# Shaping an antibody Fv against UPF0349 protein SLU01_16170

The target is UPF0349 protein SLU01_16170, from Bacilli: MIVVNPIVEFCMSNLANGSQKTLEALEKDPNIDVLEYGCLSYCTKCAEGLYALVNGEVVEADTPEELTERIYQYIEENPLF

The starting Fv, numbered sequentially along each chain: VH: QVQLQESGPGLVKPSETLSLTCTVSGFSVSNYNWHWVRQAPGKGLEWLGVIDADRDPDYNTPFTSRLTISVDTSKNQFSLKLSSVTAADTAVYYCAREEYIALDHWGQGTLVTVSS VL: EIVLTQSPDFQSVTPKEKVTITCRASQSIGGLRHWYQQKPDQSPKLLIKHTSTLASGIPSRFSGSGSGTDFTLTINSLEAEDAATYYCQQIDDNIVTFGQGTKLEIK

Computed backbone of the complex, before any changes:
Amino acid sequence: MIVVNPIVEFCMSNLANGSQKTLEALEKDPNIDVLEYGCLSYCTKCAEGLYALVNGEVVEADTPEELTERIYQYIEENPLF
Amino acid sequence: QVQLQESGPGLVKPSETLSLTCTVSGFSVSNYNWHWVRQAPGKGLEWLGVIDADRDPDYNTPFTSRLTISVDTSKNQFSLKLSSVTAADTAVYYCAREEYIALDHWGQGTLVTVSS
Amino acid sequence: EIVLTQSPDFQSVTPKEKVTITCRASQSIGGLRHWYQQKPDQSPKLLIKHTSTLASGIPSRFSGSGSGTDFTLTINSLEAEDAATYYCQQIDDNIVTFGQGTKLEIK
């Protein structure tokens, strides 16, 4: 069985708004690939709260701690094939 | 598939260094974060520390001056050294694997007794 | 310094009862929250991860929930095999904290 790491993508604007702590927590996990981009084309969501893309799916929350928890919950509920 | 096995002396004299090794089968030590947890007889679980994939350990605060955790990738092992032990360090010592922040695999544990 | 306080410390229970174990953090914290089961003379076993997700092979009578400083483990219909000590765990900034444990015994 080949194990492929889930990919979590952040936009730089949202990192500046508060998702930086989530990025830093995930970077310590060797089983997650973390990428950052200048723009993910979700500017409306950047104005509304914190978010990241997990394997292309938007995950959002009001705090970085909640975002981290929801990302892990999403990964566990949606394993890669 | 995953096996974790603690090994080391079961008896250590006070003031000496407790040294344990966890041998990992089924996975490379380089691909996960690895923890040491201990349990004194009749007591609860006490976290000692973690070594991450790049060998930067984090230690529980009371142990920062006495504890060293290290990795030997050529033997697929990680190790614990606890210096200046006392009777309070008598415990079952467990190694554990972290995946997605949860400790999903544990060794069987090894009892270390600190006694003269 | 974050302390996790479980309640109760000990409970003697009858099979098929609903059991609730609570874990309270000493401060309002964010972080990931897990539960472990430890039977006598055995290693701990991961039971619930990320507050509410059952670990592989864990029966559906177990559930977890939580918000703020409080999170709970519920056993909906206790079975004799559930006699064990249960530990909550919280992780914040790579630092791991365990609760003191809750021992369940069967009457």
């Amino acid at each position: 069985m080949i194990v492929v790491n889930p990919i979590v993508e952040f936009c730089m604007s949202n990192l500046a708004n508060g998702s930086q702590k989530t990025l830093e927590a995930l970077e310590k996990d060797p089983n997650i690939d973390v990428l950052e981009y200048g723009c993910l084309s979700y500017c409306t969501k950047c104005a509304e709260g914190l978010y990241a893309l997990v394997n292309g799916e938007v995950v959002e929350a009001d705090t970085p701690e909640e975002l981290t928890e929801r990302i892990y919950q999403y990964i566990e509920e949606n394993p890669l094939f | 598939q995953v096996q974790l096995q603690e090994s080391g002396p079961g008896l250590v004299k006070p003031s000496e260094t407790l040294s344990l090794t966890c041998t990992v089968s089924g996975f490379s030590v380089s691909n996960y974060n690895w923890h040491w947890v201990r349990q004194a007889p009749g007591k609860g679980l006490e976290w000692l520390g973690v070594i991450d994939a790049d060998r930067d350990p984090d230690y529980n605060t009371p142990f920062t001056s006495r504890l060293t955790i290290s990795v030997d990738t050529s033997k697929n092992q990680f190790s614990l050294k606890l210096s200046s032990v006392t009777a309070a360090d008598t415990a079952v010592y467990y190694c554990a694997r972290e995946e997605y922040i949860a400790l999903d695999h544990w060794g069987q544990g090894t009892l270390v007794t600190v006694s003269s | 310094e974050i302390v996790l306080t479980q309640s109760p410390d000990f409970q003697s229970v009858t099979p098929k009862e609903k059991v609730t174990i609570t874990c309270r953090a000493s401060q309002s914290i964010g972080g990931l929250r897990h539960w472990y089961q430890q039977k006598p003379d055995q290693s701990p076993k991961l039971l619930i991860k990320h507050t509410s997700t059952l670990a592989s092979g864990i029966p559906s009578r177990f559930s977890g929930s939580g918000s703020g400083t409080d999170f709970t483990l519920t056993i909906n219909s206790l079975e004799a095999e559930d006699a064990a000590t249960y530990y909550c765990q919280q992780i914040d900034d790579n630092i791991v904290t365990f609760g003191q444990g809750t021992k369940l015994e069967i009457k």

All structures here are computer models, and every effect on binding is predicted from them rather than measured.

## Mutant 1

Q: With the starting design as the reference, what do light G30K and H50L do?

A: The modelled interface deteriorates sharply. In the reference, light G30 grazes target E65, while light H50 in CDR-L2 rests against target Y72 and E76 and makes a backbone hydrogen bond with Q73. Leucine lacks histidine's polar ring and may suit this helix poorly, but the mutant cannot be placed reliably, and either replacement could be responsible.

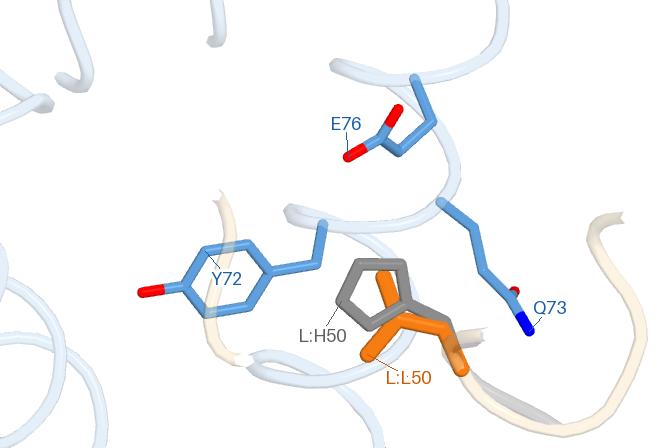
Light H50L overlaid on the reference pose near target Y72, Q73 and E76, with the old side chain gray, the new one orange and target residues blue. Throughout, dashed lines are the polar contacts of just the one model drawn; the description keeps to bonds found in a majority of the models.

## Mutant 2

Q: How do heavy N33E and A53I fare alongside light T51R?

A: Binding is predicted to be much weaker, and the pose is uncertain. Heavy N33 normally hydrogen-bonds to the backbone of target K28 and, with heavy A53, lies against target P30. Light T51 hydrogen-bonds to target E69. Larger side chains may crowd these sites, and glutamate cannot donate a hydrogen bond as asparagine can.

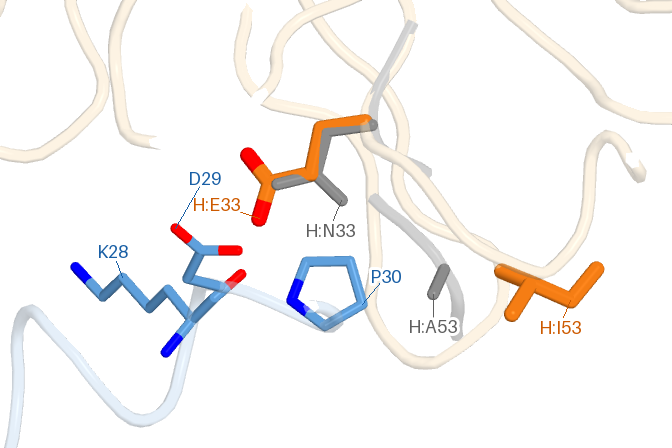
Heavy N33E and A53I overlaid on the reference pose, with target K28, D29 and P30.

## Mutant 3

Q: What if light G30K is paired with light D93Y?

A: The modelled interface deteriorates. Light D93 in CDR-L3 forms a salt bridge with target K28, which neutral tyrosine cannot reproduce. That is a plausible cost, although no dependable pose emerges, and the lysine replacing light G30 near target E65 may also contribute.

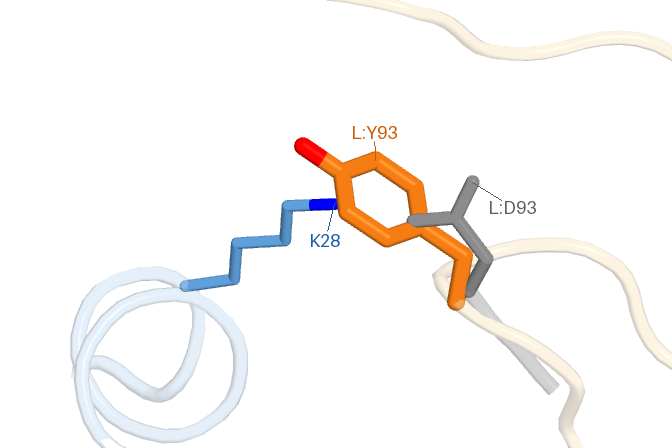
Light D93Y overlaid on the reference pose, with target K28.

## Mutant 4

Q: What follows from light G30S, L32I and D93R?

A: This mutant is predicted to bind far more weakly. Arginine puts a positive charge where light D93 pairs with target K28, suggesting repulsion. Isoleucine branches closer to the backbone than leucine and might disturb the fit of light L32 against target E69 and Y72. With the pose unsettled, neither idea can be checked, nor the serine's role.

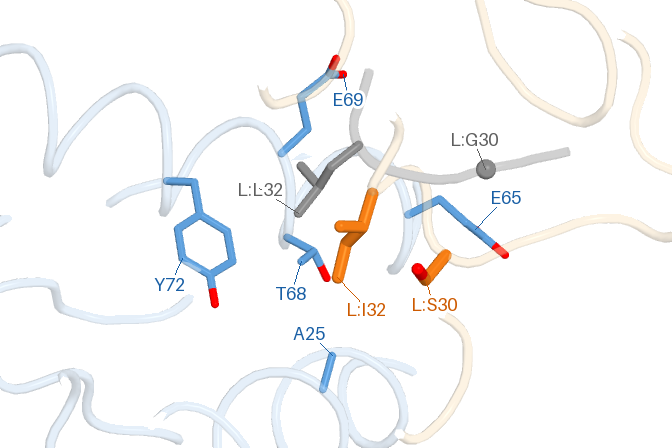
Light L32I and G30S, with target A25, E65, T68, E69 and Y72.

## Mutant 5

Q: How does the design respond to heavy E99Y with light G30I and I91V?

A: The modelled interface improves greatly, and this mutant becomes the reference. Where glycine only brushes target E65, light I30 lies against target K21, P64, E65 and T68. In CDR-H3, heavy Y99 turns a glancing contact with target N31 into fuller packing, and heavy I101 now reaches target D29. Light position 91 has no lasting contact before or after. Added packing probably helps, as may removing a negative charge near an acidic target, but no single replacement can claim the gain.

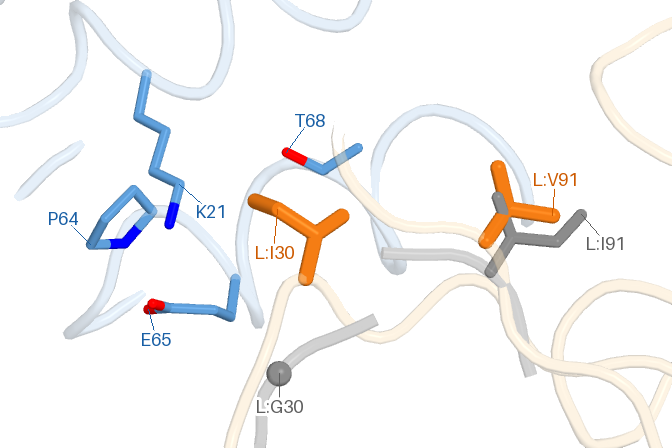
Light G30I and I91V, with target K21, P64, E65 and T68.

## Mutant 6

Q: What happens with light I29R and I30L in CDR-L1?

A: Predicted binding is about the same, so the reference stays. Light L30 packs only against target E65, and light R29 gives up a faint contact with that residue. Light D93 adds a backbone hydrogen bond with target K28, while heavy A53 leaves target P30 and light R33 loses its salt bridge to target E69. The contacts do not readily explain why these losses cost so little.

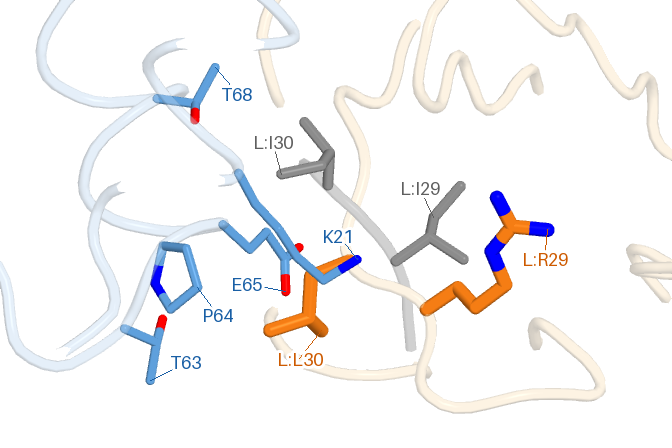
Light I30L and I29R, with target K21, T63, P64, E65 and T68.

## Mutant 7

Q: What if the bulk moves one position along, through light I30G and G31Y?

A: The modelled interface holds roughly level, and the reference is kept. Glycine surrenders the packing of light I30, but light Y31 settles against target E65 and E69, which light G31 only skims. Heavy R55 also meets target K28, while heavy A53 and I101 part from target P30 and D29, respectively. The tyrosine may compensate for the isoleucine, or light I30 may matter less than its contacts suggest.

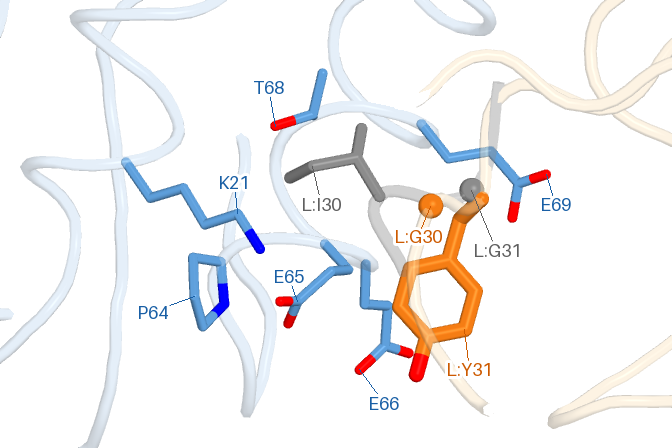
Light I30G and G31Y, with target K21, P64, E65, E66, T68 and E69.

## Mutant 8

Q: What is the effect of three lysines, light R33K, T53K and N94K?

A: The mutant is predicted to bind more weakly. Light positions 53 and 94 still touch target E76 and K28, respectively, but light K33 loses arginine's salt bridge to target E69 despite keeping its charge. Shorter reach may be why. Since mutant 6 tolerates losing that bridge, the positive charge of light K94 beside target K28 is also a suspect.

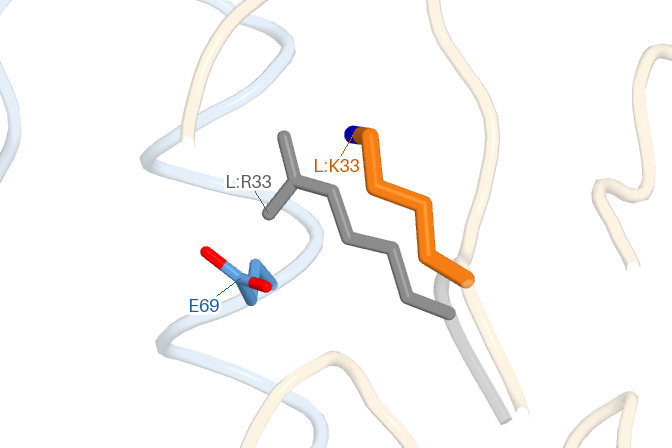
Light R33K, with target E69.

## Mutant 9

Q: Where do heavy N33V and light G31H lead?

A: Predicted binding weakens greatly, leaving no trustworthy pose. Valine's side chain cannot supply the hydrogen bond from heavy N33 to the backbone of target K28. Histidine adds a ring near target E65 and E69, although mutant 7 accommodates one there when light position 30 is glycine. Their separate effects are unknown.

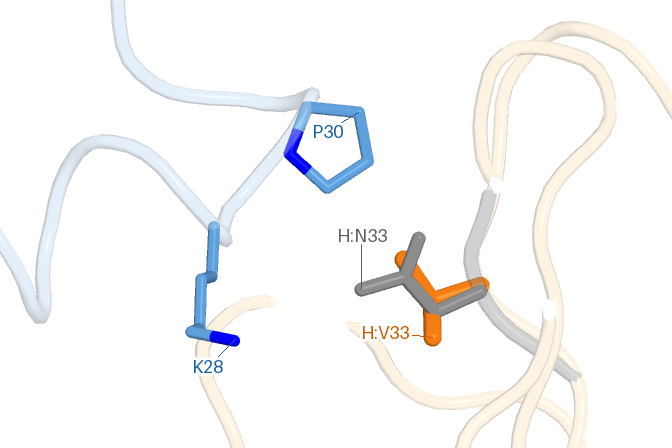
Heavy N33V overlaid on the reference pose, with target K28 and P30.

## Mutant 10

Q: What comes of heavy Y100E together with light N94W?

A: The modelled interface deteriorates severely, and the Fv's placement becomes uncertain. In the reference, heavy Y100 nestles among target P6, N31, I32, Y72 and I75. Glutamate would trade its broad ring for a charge in a largely nonpolar patch, a likely penalty. Tryptophan may also be too bulky where light N94 meets target K28.

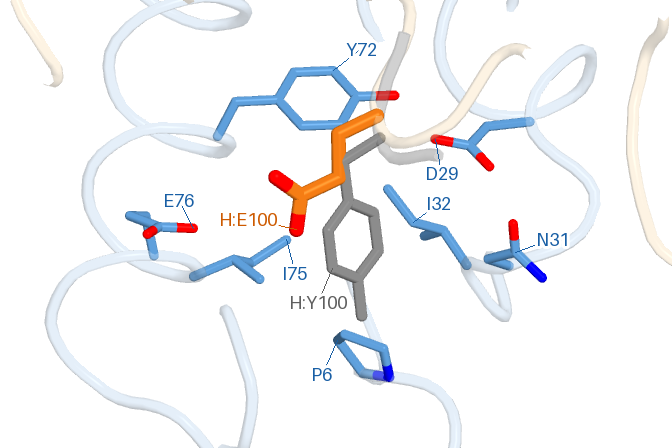
Heavy Y100E, with target P6, D29, N31, I32, Y72, I75 and E76.

## Mutant 11

Q: How do heavy N31I and light T53R compare with the reference?

A: They are predicted to weaken binding. Light R53 keeps threonine's contact with target E76 and adds salt bridges to E76 and E77, while heavy I31 preserves the backbone hydrogen bond to target N31. However, heavy Y100 loses touch with target P6. Surface salt bridges compete with water and may repay too little to offset that loss or the heavy-chain replacement.

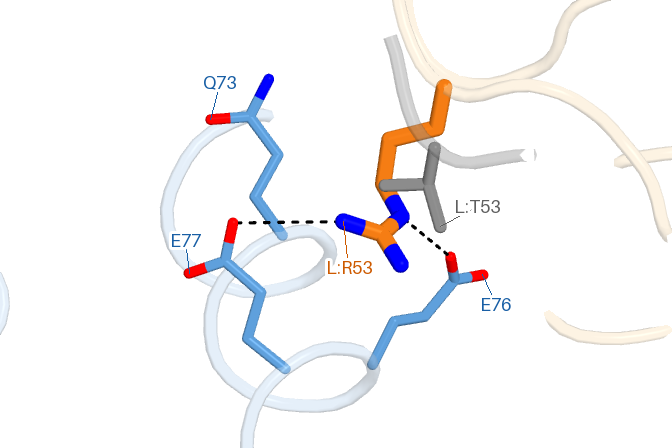
Light T53R, with target Q73, E76 and E77.

## Mutant 12

Q: What about heavy N33Y combined with light G31F and H50K?

A: Much weaker binding is predicted, with no reliable structure to inspect. Tyrosine removes the amide that bonds to the backbone of target K28, lysine replaces the ring lying against target Y72, and phenylalanine adds bulk near target E65 and E69. Any of these could spoil the fit.

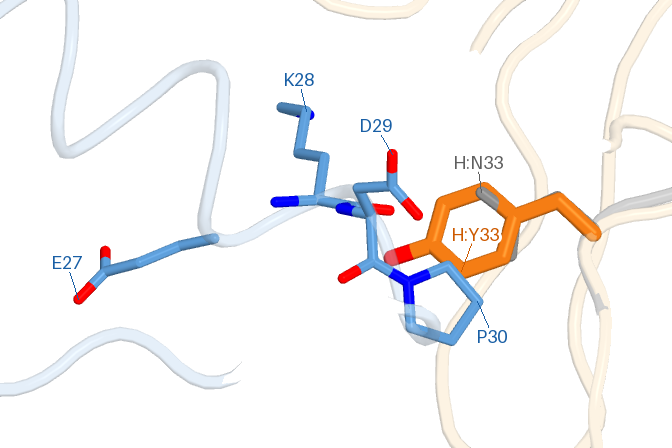
Heavy N33Y overlaid on the reference pose, with target E27, K28, D29 and P30.

## Mutant 13

Q: What do heavy N33Q and D58Y change?

A: The modelled interface deteriorates. Heavy Q33 still touches target P30 but loses the hydrogen bond to the K28 backbone, and heavy A53 slips off target P30. Heavy position 58 makes no stable contact in either form. Glutamine offers the same amide as asparagine one carbon farther out, so length seems to matter, though an indirect effect of heavy D58Y remains possible.

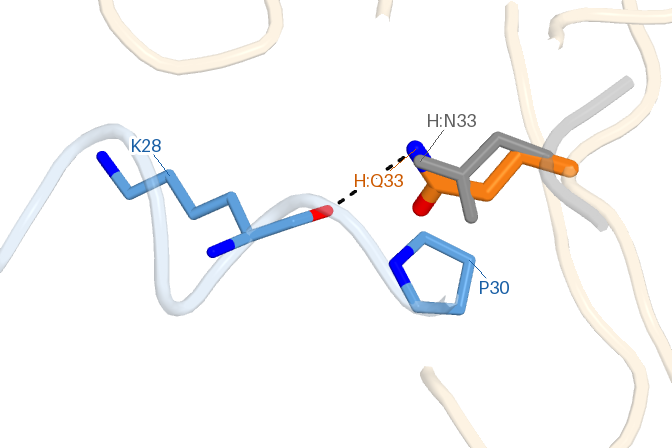
Heavy N33Q, with target K28 and P30.

## Mutant 14

Q: How does heavy I101Q perform with light N94S?

A: The mutant is predicted to bind more tightly and becomes the reference. Heavy I101 leans on target D29 and Y72; glutamine retains the Y72 packing and adds hydrogen bonds to Y72 and the backbone of target A25. Light S94 only grazes target K28, where asparagine packs, and light L32 gains contact with target E69. Satisfying polar groups from CDR-H3 is a plausible explanation, but the serine's share is not isolated.

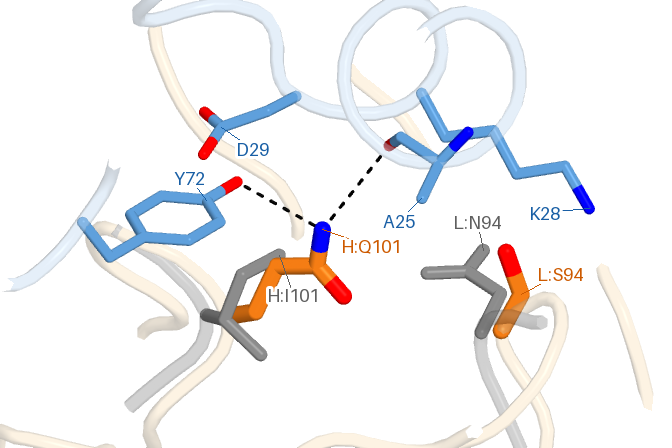
Heavy I101Q and light N94S, with target A25, K28, D29 and Y72.

## Mutant 15

Q: What results when heavy N33V accompanies light R33N?

A: Predicted binding weakens, so the reference stands. Heavy V33 keeps contact with target P30 but lacks the hydrogen bond to the K28 backbone, and heavy A53 loses target P30. Short, neutral light N33 cannot maintain the salt bridge to target E69. Either missing polar link could contribute.

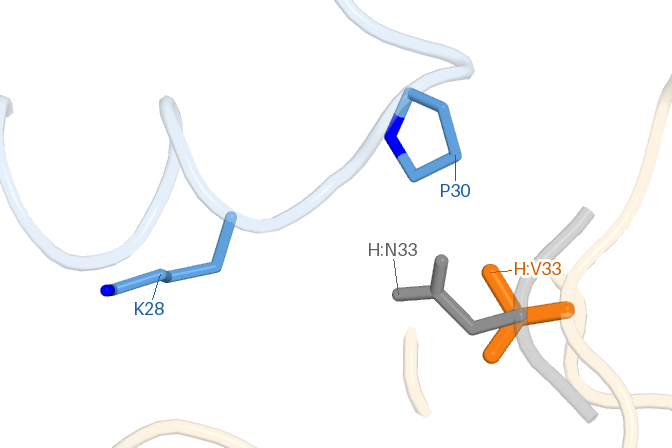
Heavy N33V, with target K28 and P30.

## What the predictions favor

Mutant 14 is the best design overall, predicted to bind far more tightly than the start through a confidently modelled interface. It carries heavy E99Y and I101Q with light G30I, I91V and N94S.

Its sequence: VH: QVQLQESGPGLVKPSETLSLTCTVSGFSVSNYNWHWVRQAPGKGLEWLGVIDADRDPDYNTPFTSRLTISVDTSKNQFSLKLSSVTAADTAVYYCAREYYQALDHWGQGTLVTVSS VL: EIVLTQSPDFQSVTPKEKVTITCRASQSIIGLRHWYQQKPDQSPKLLIKHTSTLASGIPSRFSGSGSGTDFTLTINSLEAEDAATYYCQQVDDSIVTFGQGTKLEIK

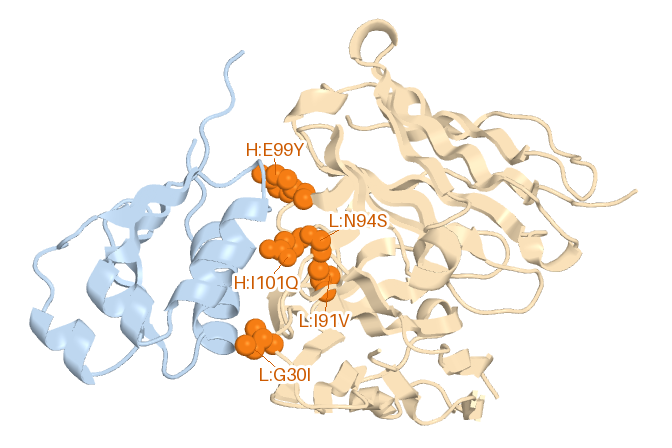
The whole final complex, with the target pale blue, the binder pale orange and side chains that differ from the start as orange spheres.

Because the replacements come in groups, preferences at single positions are inferences. In CDR-H3, the predictions favor aromatic rings at heavy 99, against target N31, and heavy 100, in the patch around target P6, I32, Y72 and I75. Beside them, heavy Q101 both packs and hydrogen-bonds. Target K28 appears best served by a short amide at heavy 33 for its backbone and an acid at light 93 for its charge.

Along the target's acidic helix, the favored design combines packing from light L32, light H50 and a bulky residue at light 30 or 31 with polar partners: light R33 and T51 for target E69, and light K49 for target E76.

The predictions argue against replacing heavy N33 or light H50, putting an acid at heavy 100, or removing the acid at light 93. They also discourage adding positive residues merely because the target is acidic, since extra salt bridges can accompany a poorer modelled interface.